# Swaps in a helical minibinder against thioredoxin

A binder at this site on a Syntrophobacteraceae thioredoxin faced a mixed chemical problem: it had to cover an exposed tryptophan and its nonpolar neighbors while accommodating the charged side chains and polar backbone around them.

Target sequence: MLRSIVQDSFIIQCSQCGVKNRIPRSRAGEKAVCGKCRAPLHFTAAYPQHPVDADDRTFEAEVIRFAGPVLVLFWARWCGHCRVLLPLVDELSSEYSGRIKFIKVDLDKSPALASQYQVQSVPTMLVFKNGRLVNRLLGALPKDQIVQHLRALL

Starting binder, 69 residues: SIDIEALMELFRRTMDRIHRYFERLFERWKRENPDASEREAQRVLEFQEEIMQMVWRMQRRILQRVLQQ

A model of the two together, with the target as the first chain:
Amino acid sequence: MLRSIVQDSFIIQCSQCGVKNRIPRSRAGEKAVCGKCRAPLHFTAAYPQHPVDADDRTFEAEVIRFAGPVLVLFWARWCGHCRVLLPLVDELSSEYSGRIKFIKVDLDKSPALASQYQVQSVPTMLVFKNGRLVNRLLGALPKDQIVQHLRALL
Amino acid sequence: SIDIEALMELFRRTMDRIHRYFERLFERWKRENPDASEREAQRVLEFQEEIMQMVWRMQRRILQRVLQQ
């Protein structure tokens, strides 16, 4: 039985001129320039095999400059519902390996991100596609509901 | 001027202290209530989390007011 089709390329929007550039996945990690204006393109390489921890310093690179869909879980150590959701995110990252990038942000270590994205409670999940925020999921949703939102990204 | 990084660190340490205190209280509650159901235990944890969320939101409101001054 055929496996799901995996995307062969990334889409990166040029920060200088706004044009979207398609970069082959085989060229992940290589220096790239915009096809229209020749400005350097900054992107994170291929999909990680597990969730990546991000904070105030790394969020831009890991989420905004990633070419593809990203789910970001905002959590805190003191949040009981987050403890249930964290292993679920680990499970989903394995299930959606190669298709969706998963990020975990500890809000106790990343206070600027809470302000920037107006996160008022934990857990909160933000969904990005090609650097744009496209959905906000509040609370500890059941797996089935999270999966419905993830399938809409693909 | 107000040292925002120091205030944020104080708030983080406060949340950590409350969280550790609630963990100890819940472990004590479990020892004192060995026959309690999973549902009863969950209600205790949910109440603790409600308090934690309220304190965290209050801290965010204080920070917002300080930053606007």

Nothing was measured in a lab: the structures were predicted by a model, and each effect was judged by its score for the interface.

Below, residues numbered 77 and higher belong to the target, and the rest to the binder. At the start, the binder's M15, H19, M52, Q53 and W56 surrounded target W78. On the first helix, D16 formed a salt bridge with R77, while on the second, E49 and Q53 made hydrogen bonds to the target's backbone. Each mutant was made from the best design so far and compared with it.

## R12A+H19F+W56N

The mutant R12A+H19F+W56N scored below the starting design and was dropped. Binder R12 had rested against target D108, H19 against R77 and W78, and W56 across W78, L107, A114, V119 and Q120. The mutant could not be placed reliably. Putting a small polar amide into a largely nonpolar patch was a plausible cause, although W56N was not tested alone.

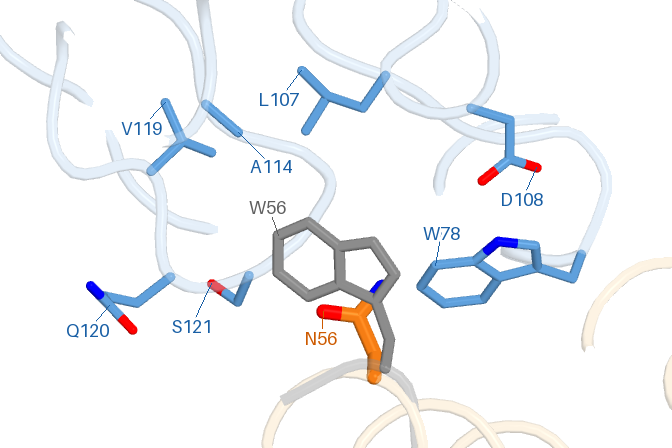
W56N, overlaid on the earlier design's pose, with the old side chain gray, the new one orange, and target residues including W78, L107 and A114 blue. Throughout, dashed lines are the polar contacts of just the one model drawn; the text goes by what most predictions agree on, which may be fewer bonds.

## D16W+Q53R

The calculation disfavored D16W+Q53R, so the starting design stayed. The swaps removed the acid that paired with target R77 and the glutamine that lay against W78 while bonding to the V122 backbone. Either loss could have mattered, and the model gave no dependable arrangement for the bulkier replacements.

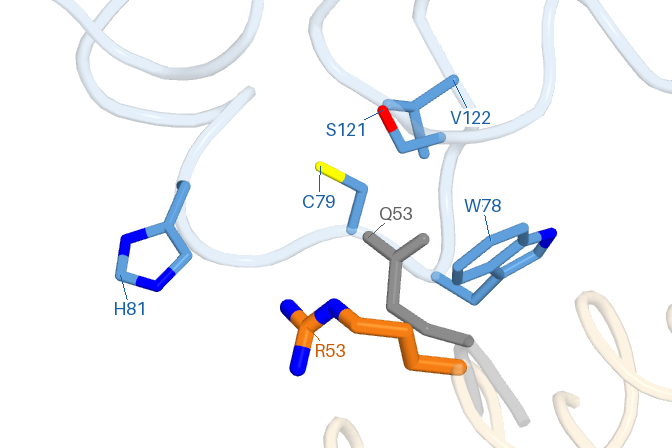
Q53R beside target W78, S121 and V122.

## E46Q

E46Q scored level with the starting design and was not kept. Binder E46, on the second helix, had only grazed target H81, whereas the glutamine formed a hydrogen bond to it. A bond at the rim, where water competes, may have been worth little.

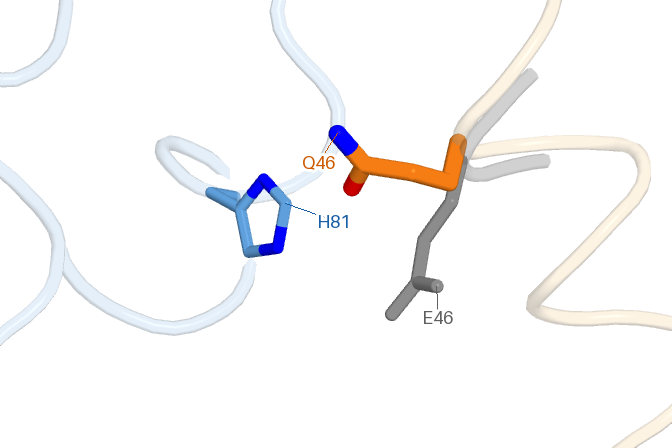
E46Q with target H81.

## R60H

R60H was superior by the score and became the best design so far. The arginine on the second helix had hardly met target P111, but histidine settled against P111, A114 and S115. Elsewhere, binder M8 reached target K109, L63 met P111 and Q64 bonded to S115, while E49 lost its bond to the H81 backbone. The compact ring apparently fitted this target helix better than the long, charged chain.

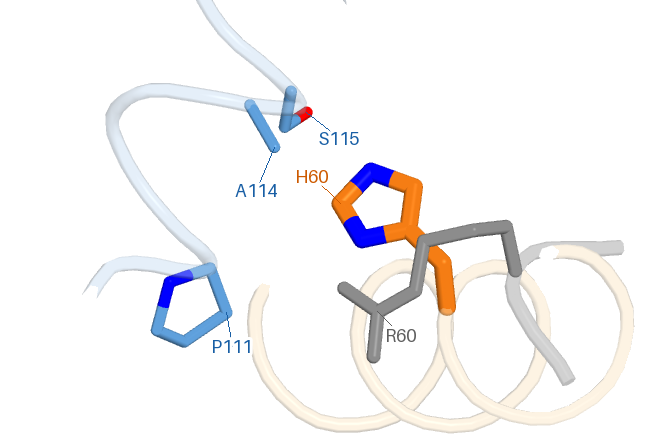
R60H next to target P111, A114 and S115.

## E46Q on the R60H background

Repeated with H60 in place, E46Q again left the score essentially unchanged and was set aside. Acid and amide alike only brushed target H81, and a salt bridge between binder E23 and target R83 disappeared without evident cost.

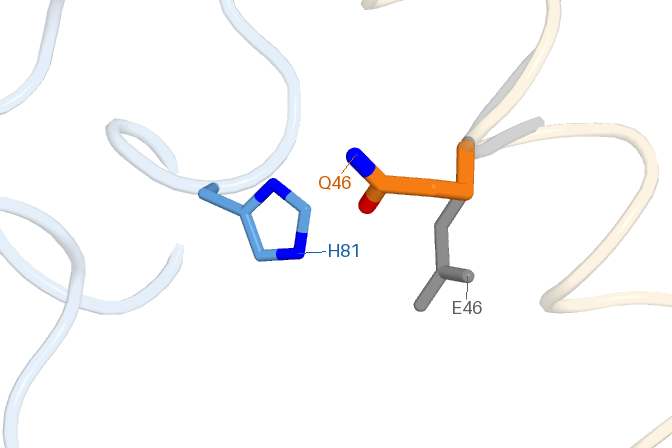
E46Q and target H81.

## W56L

The calculation was indifferent to W56L, so tryptophan stayed. Leucine preserved the contacts with target W78, L107 and Q120 and exchanged A114 for S121. The binder shifted, its first helix gaining contacts with A112, D108 and R77 and losing those with K109 and R83. A smaller hydrophobic side chain thus seemed sufficient at this central position.

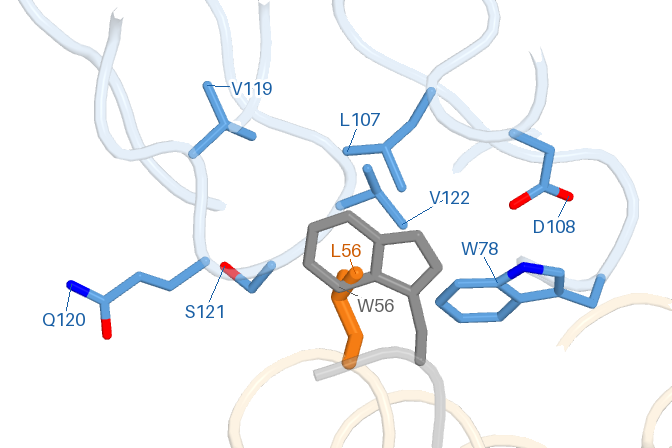
W56L among target W78, L107, Q120 and S121.

## M15R

M15R was expected to be a stronger binder and was carried forward. Methionine on the first helix had leaned on target W78, whereas arginine formed a salt bridge with D108. Binder H60 also gained a hydrogen bond to S115, though M8, L63 and Q64 lost contacts with K109, P111 and S115, respectively. With other residues still covering W78, pairing with the target's acid was probably the better use of this position.

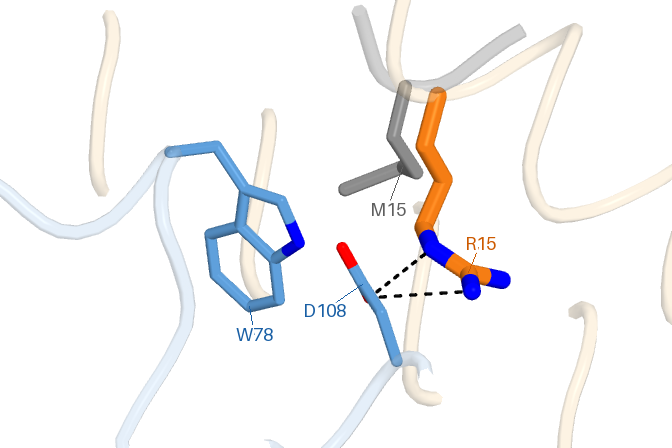
M15R with target W78 and D108.

## R12A+M52L+R57K

R12A+M52L+R57K scored far below the best design so far. Binder R12 had no lasting contact and alanine only skimmed target D108, while leucine at 52 still met W78. The clearest change was at 57, where arginine had lain along Q120 and bonded to its backbone, and lysine scarcely reached it. Lysine's shorter reach or leucine's branched shape could have been responsible, but the effects were not separated.

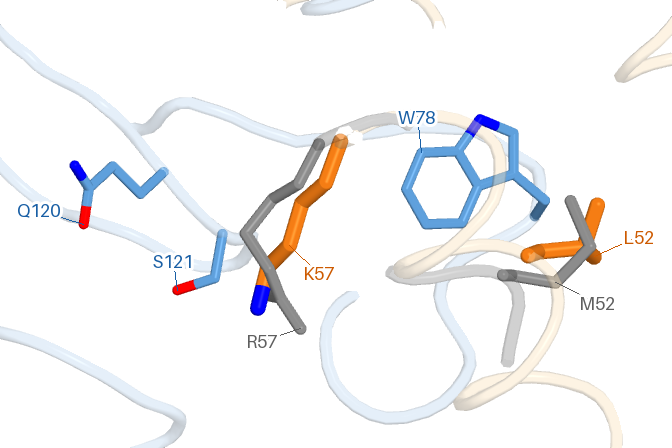
R57K and M52L near target W78, Q120 and S121.

## H60N

H60N was inferior by the score, and histidine was retained. The ring had touched target P111 and hydrogen-bonded to S115, but asparagine made only glancing contact with either. Binder Q64 gained a contact with S115, and H19 lost its bond to R83. Asparagine was probably too small to cover this part of the target helix.

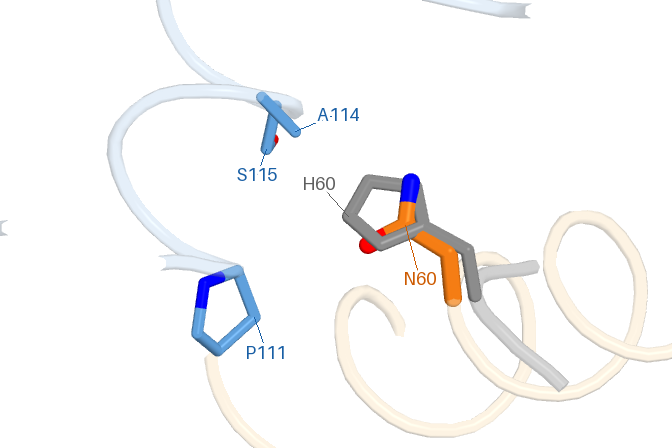
H60N facing target P111, A114 and S115.

## Q53L+H60F

The pair Q53L+H60F was heavily disfavored by the calculation. Leucine stayed against target W78 but lost the glutamine's contact with S121 and its hydrogen bond to the V122 backbone. Phenylalanine lay on A114 and S115 without histidine's hydrogen bond, and binder R57 lost its packing against Q120. Leaving the V122 backbone without its partner was a likely cost, though neither swap was tested alone.

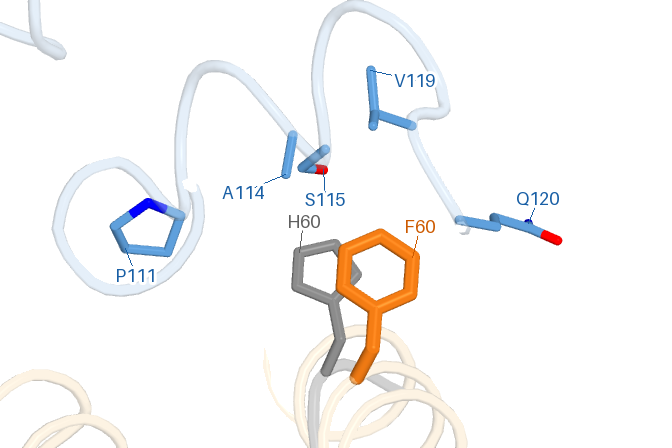
H60F alongside target P111, A114 and S115.

## D16N+E46L+E49V

D16N+E46L+E49V was expected to be a much weaker binder. Asparagine gave up the salt bridge to target R77. Binder E49 had fitted against C79 and H81, bonding to H81 and the G80 backbone, whereas valine made only faint contacts nearby. Leucine at 46 did rest on H81. Since removing the charge at 46 had been harmless before, the lost polar contacts at 16 and 49 were the likelier causes.

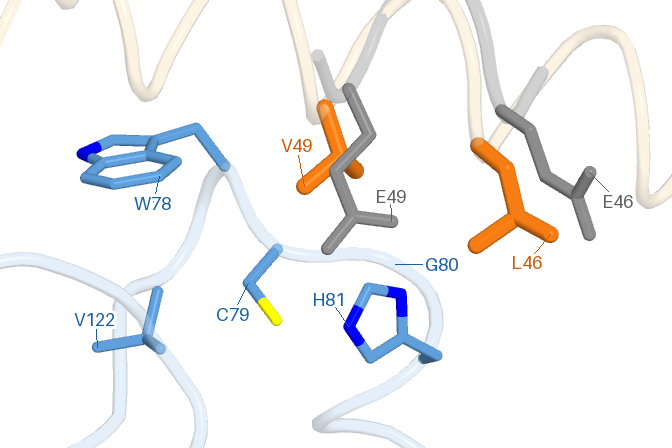
E49V and E46L by target C79, G80 and H81.

## R57I

On its own, R57I was far inferior by the score. Isoleucine could not reproduce the arginine's hydrogen bond to the backbone of target Q120 and scarcely touched that residue. This design may have depended on the bond, or a β-branched hydrophobic side chain may have suited the position poorly.

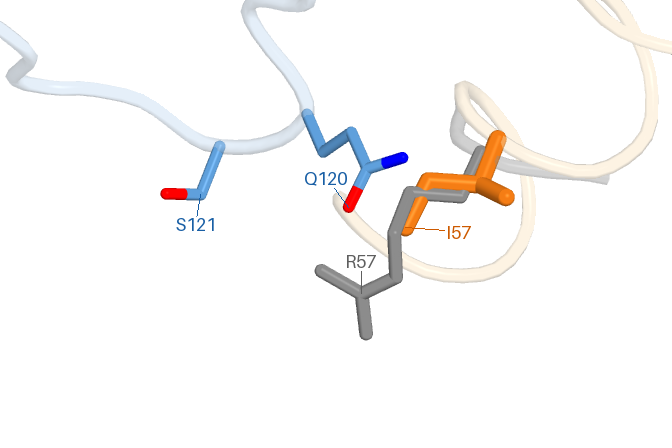
R57I beside target Q120 and S121.

## M52I+R57I

M52I+R57I also scored far below the best design so far, which remained M15R+R60H. Binder M52 had contacted target W78 and R57 had held Q120, but the mutant's placement was too uncertain to read new contacts. Because R57I alone had caused a large drop, the result said little about M52I.

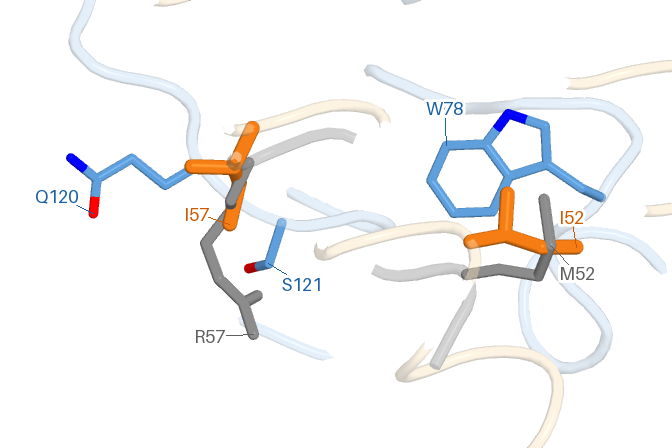
R57I and M52I with target W78, Q120 and S121.

## E38P+W56L+L67K

The calculation favored E38P+W56L+L67K, and all three second-helix swaps were kept. Position 38 had no persistent target contact before or after. Leucine at 56 again traded target A114 for S121, and lysine at 67 made a hydrogen bond to S115 where leucine had lacked a partner. Binder H60 lost its bond to S115 and moved against Q118 and Q120, while the bonds from H19 to R83 and from R57 to the Q120 backbone disappeared. W56L had earlier been neutral, which hinted at the other swaps or the combination as the source of the gain.

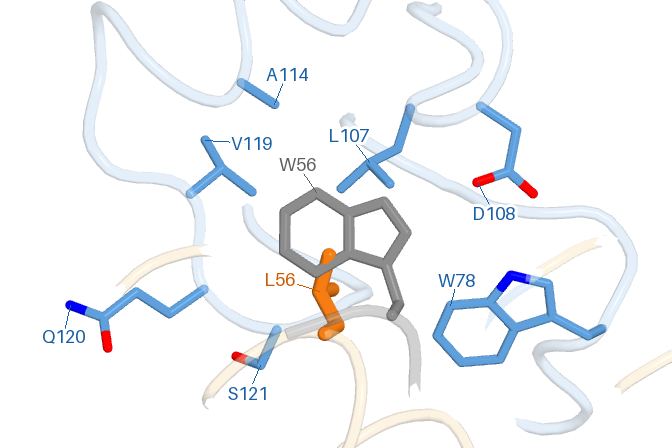
W56L amid target W78, L107, A114, Q120 and S121.

## M52V+L56I

M52V+L56I was far inferior by the score and was discarded. Both original residues had pressed on target W78, with L56 also meeting L107, Q120 and S121, and no trustworthy complex emerged for the mutant. The replacements were still hydrophobic, so β-branching, which crowds a helix and changes a side chain's reach, was a reasonable suspect.

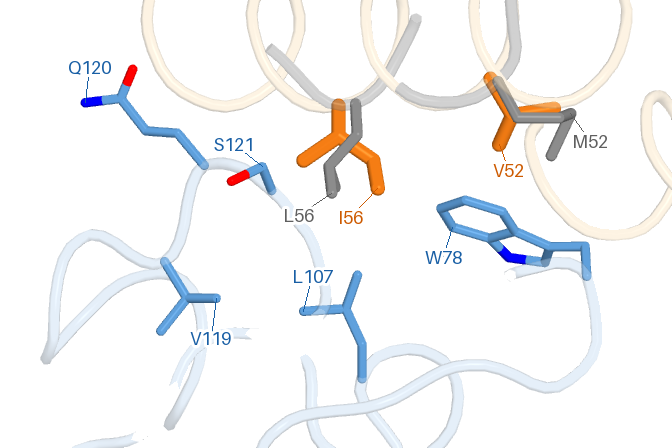
L56I and M52V near target W78, L107 and Q120.

## R12A+H60M

R12A+H60M scored above the best design so far and replaced it. Alanine maintained the contact with target D108 that R12 made in this background. Methionine lay against A114 and Q120, where histidine had met Q118 and Q120, and binder M8 gained a contact with S115. A flexible nonpolar chain may have suited the surface at A114 vacated by W56, although the alanine could also have contributed.

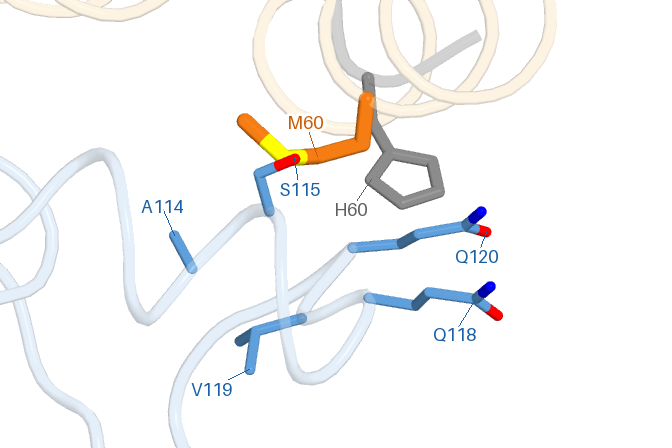
H60M among target A114, Q118 and Q120.

## E5N+H19F+D35G

E5N+H19F+D35G made no appreciable difference to the score and was not adopted. Position 5 on the first helix and position 35 in the loop had no stable target contact in either form. Phenylalanine at 19 kept histidine's contact with target W78 and added R77, suggesting that either ring could serve.

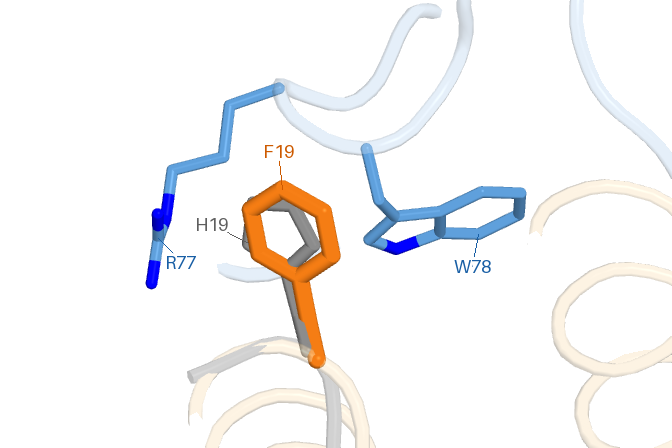
H19F against target R77 and W78.

## R15N

R15N was strongly disfavored by the calculation, so arginine stayed. Asparagine still hydrogen-bonded to target D108, and binder R57 regained contact with Q120, but the salt bridge was gone. Together with M15R, this suggested that the position benefited from a long, positively charged side chain, for which a neutral hydrogen bond was a poor substitute.

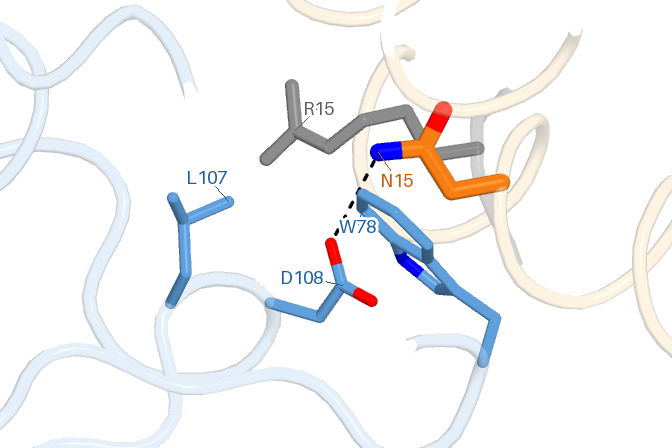
R15N with target W78, L107 and D108.

## H19F+R57A

H19F+R57A scored on a par with the best design so far and was not carried forward. Phenylalanine again met target R77 and W78, while arginine and alanine at 57 both only brushed Q120. The contrast with R57I may have arisen because R57 had already lost its backbone bond, or because alanine suited the helix better than isoleucine.

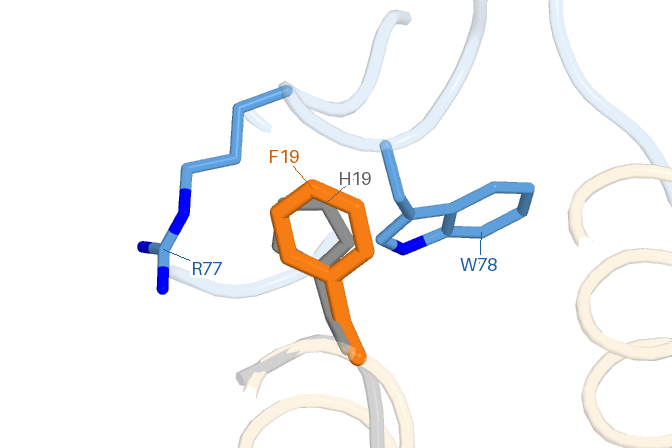
H19F beside target R77 and W78.

## The resulting design

The best design overall carried R12A+M15R+E38P+W56L+R60M+L67K relative to the start. It scored far above the starting design, and its interface was predicted with confidence.

Final sequence: SIDIEALMELFARTRDRIHRYFERLFERWKRENPDASPREAQRVLEFQEEIMQMVLRMQMRILQRVKQQ

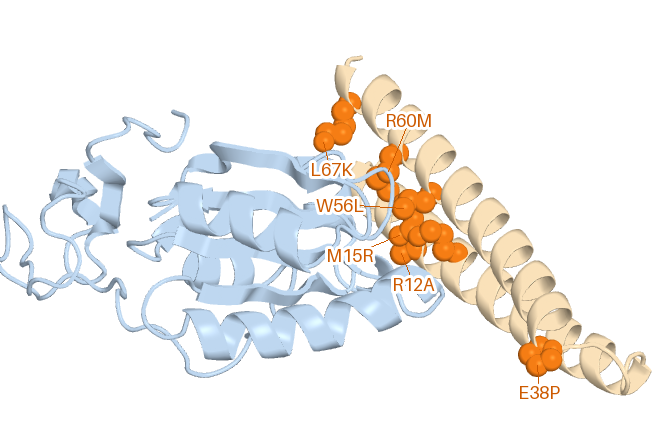
The whole final complex, with the target pale blue, the binder pale orange and the side chains that differ from the start as orange spheres.

## What the predictions favored

The predictions favored a largely nonpolar cover over target W78 and L107, with methionine at binder position 52, leucine or tryptophan at 56, and histidine or phenylalanine at 19. Beside it, arginine at 15, paired with target D108, had the clearest support from single swaps. Position 60 did best with a side chain that lay against the target near A114, first histidine and then methionine alongside A12. Binder M8 and K67 also met that target helix.

The polar contacts retained were binder E49 to target H81 and the G80 backbone, and Q53 to the V122 backbone. Mutants that replaced either residue, or D16, were disfavored, though always with other swaps present. Also disfavored were asparagine at 15 or 60, a combination with asparagine at 56, and combinations with β-branched residues at 52 or 56. Isoleucine at 57 was costly while arginine there held the Q120 backbone, whereas alanine was tolerated once that bond had gone.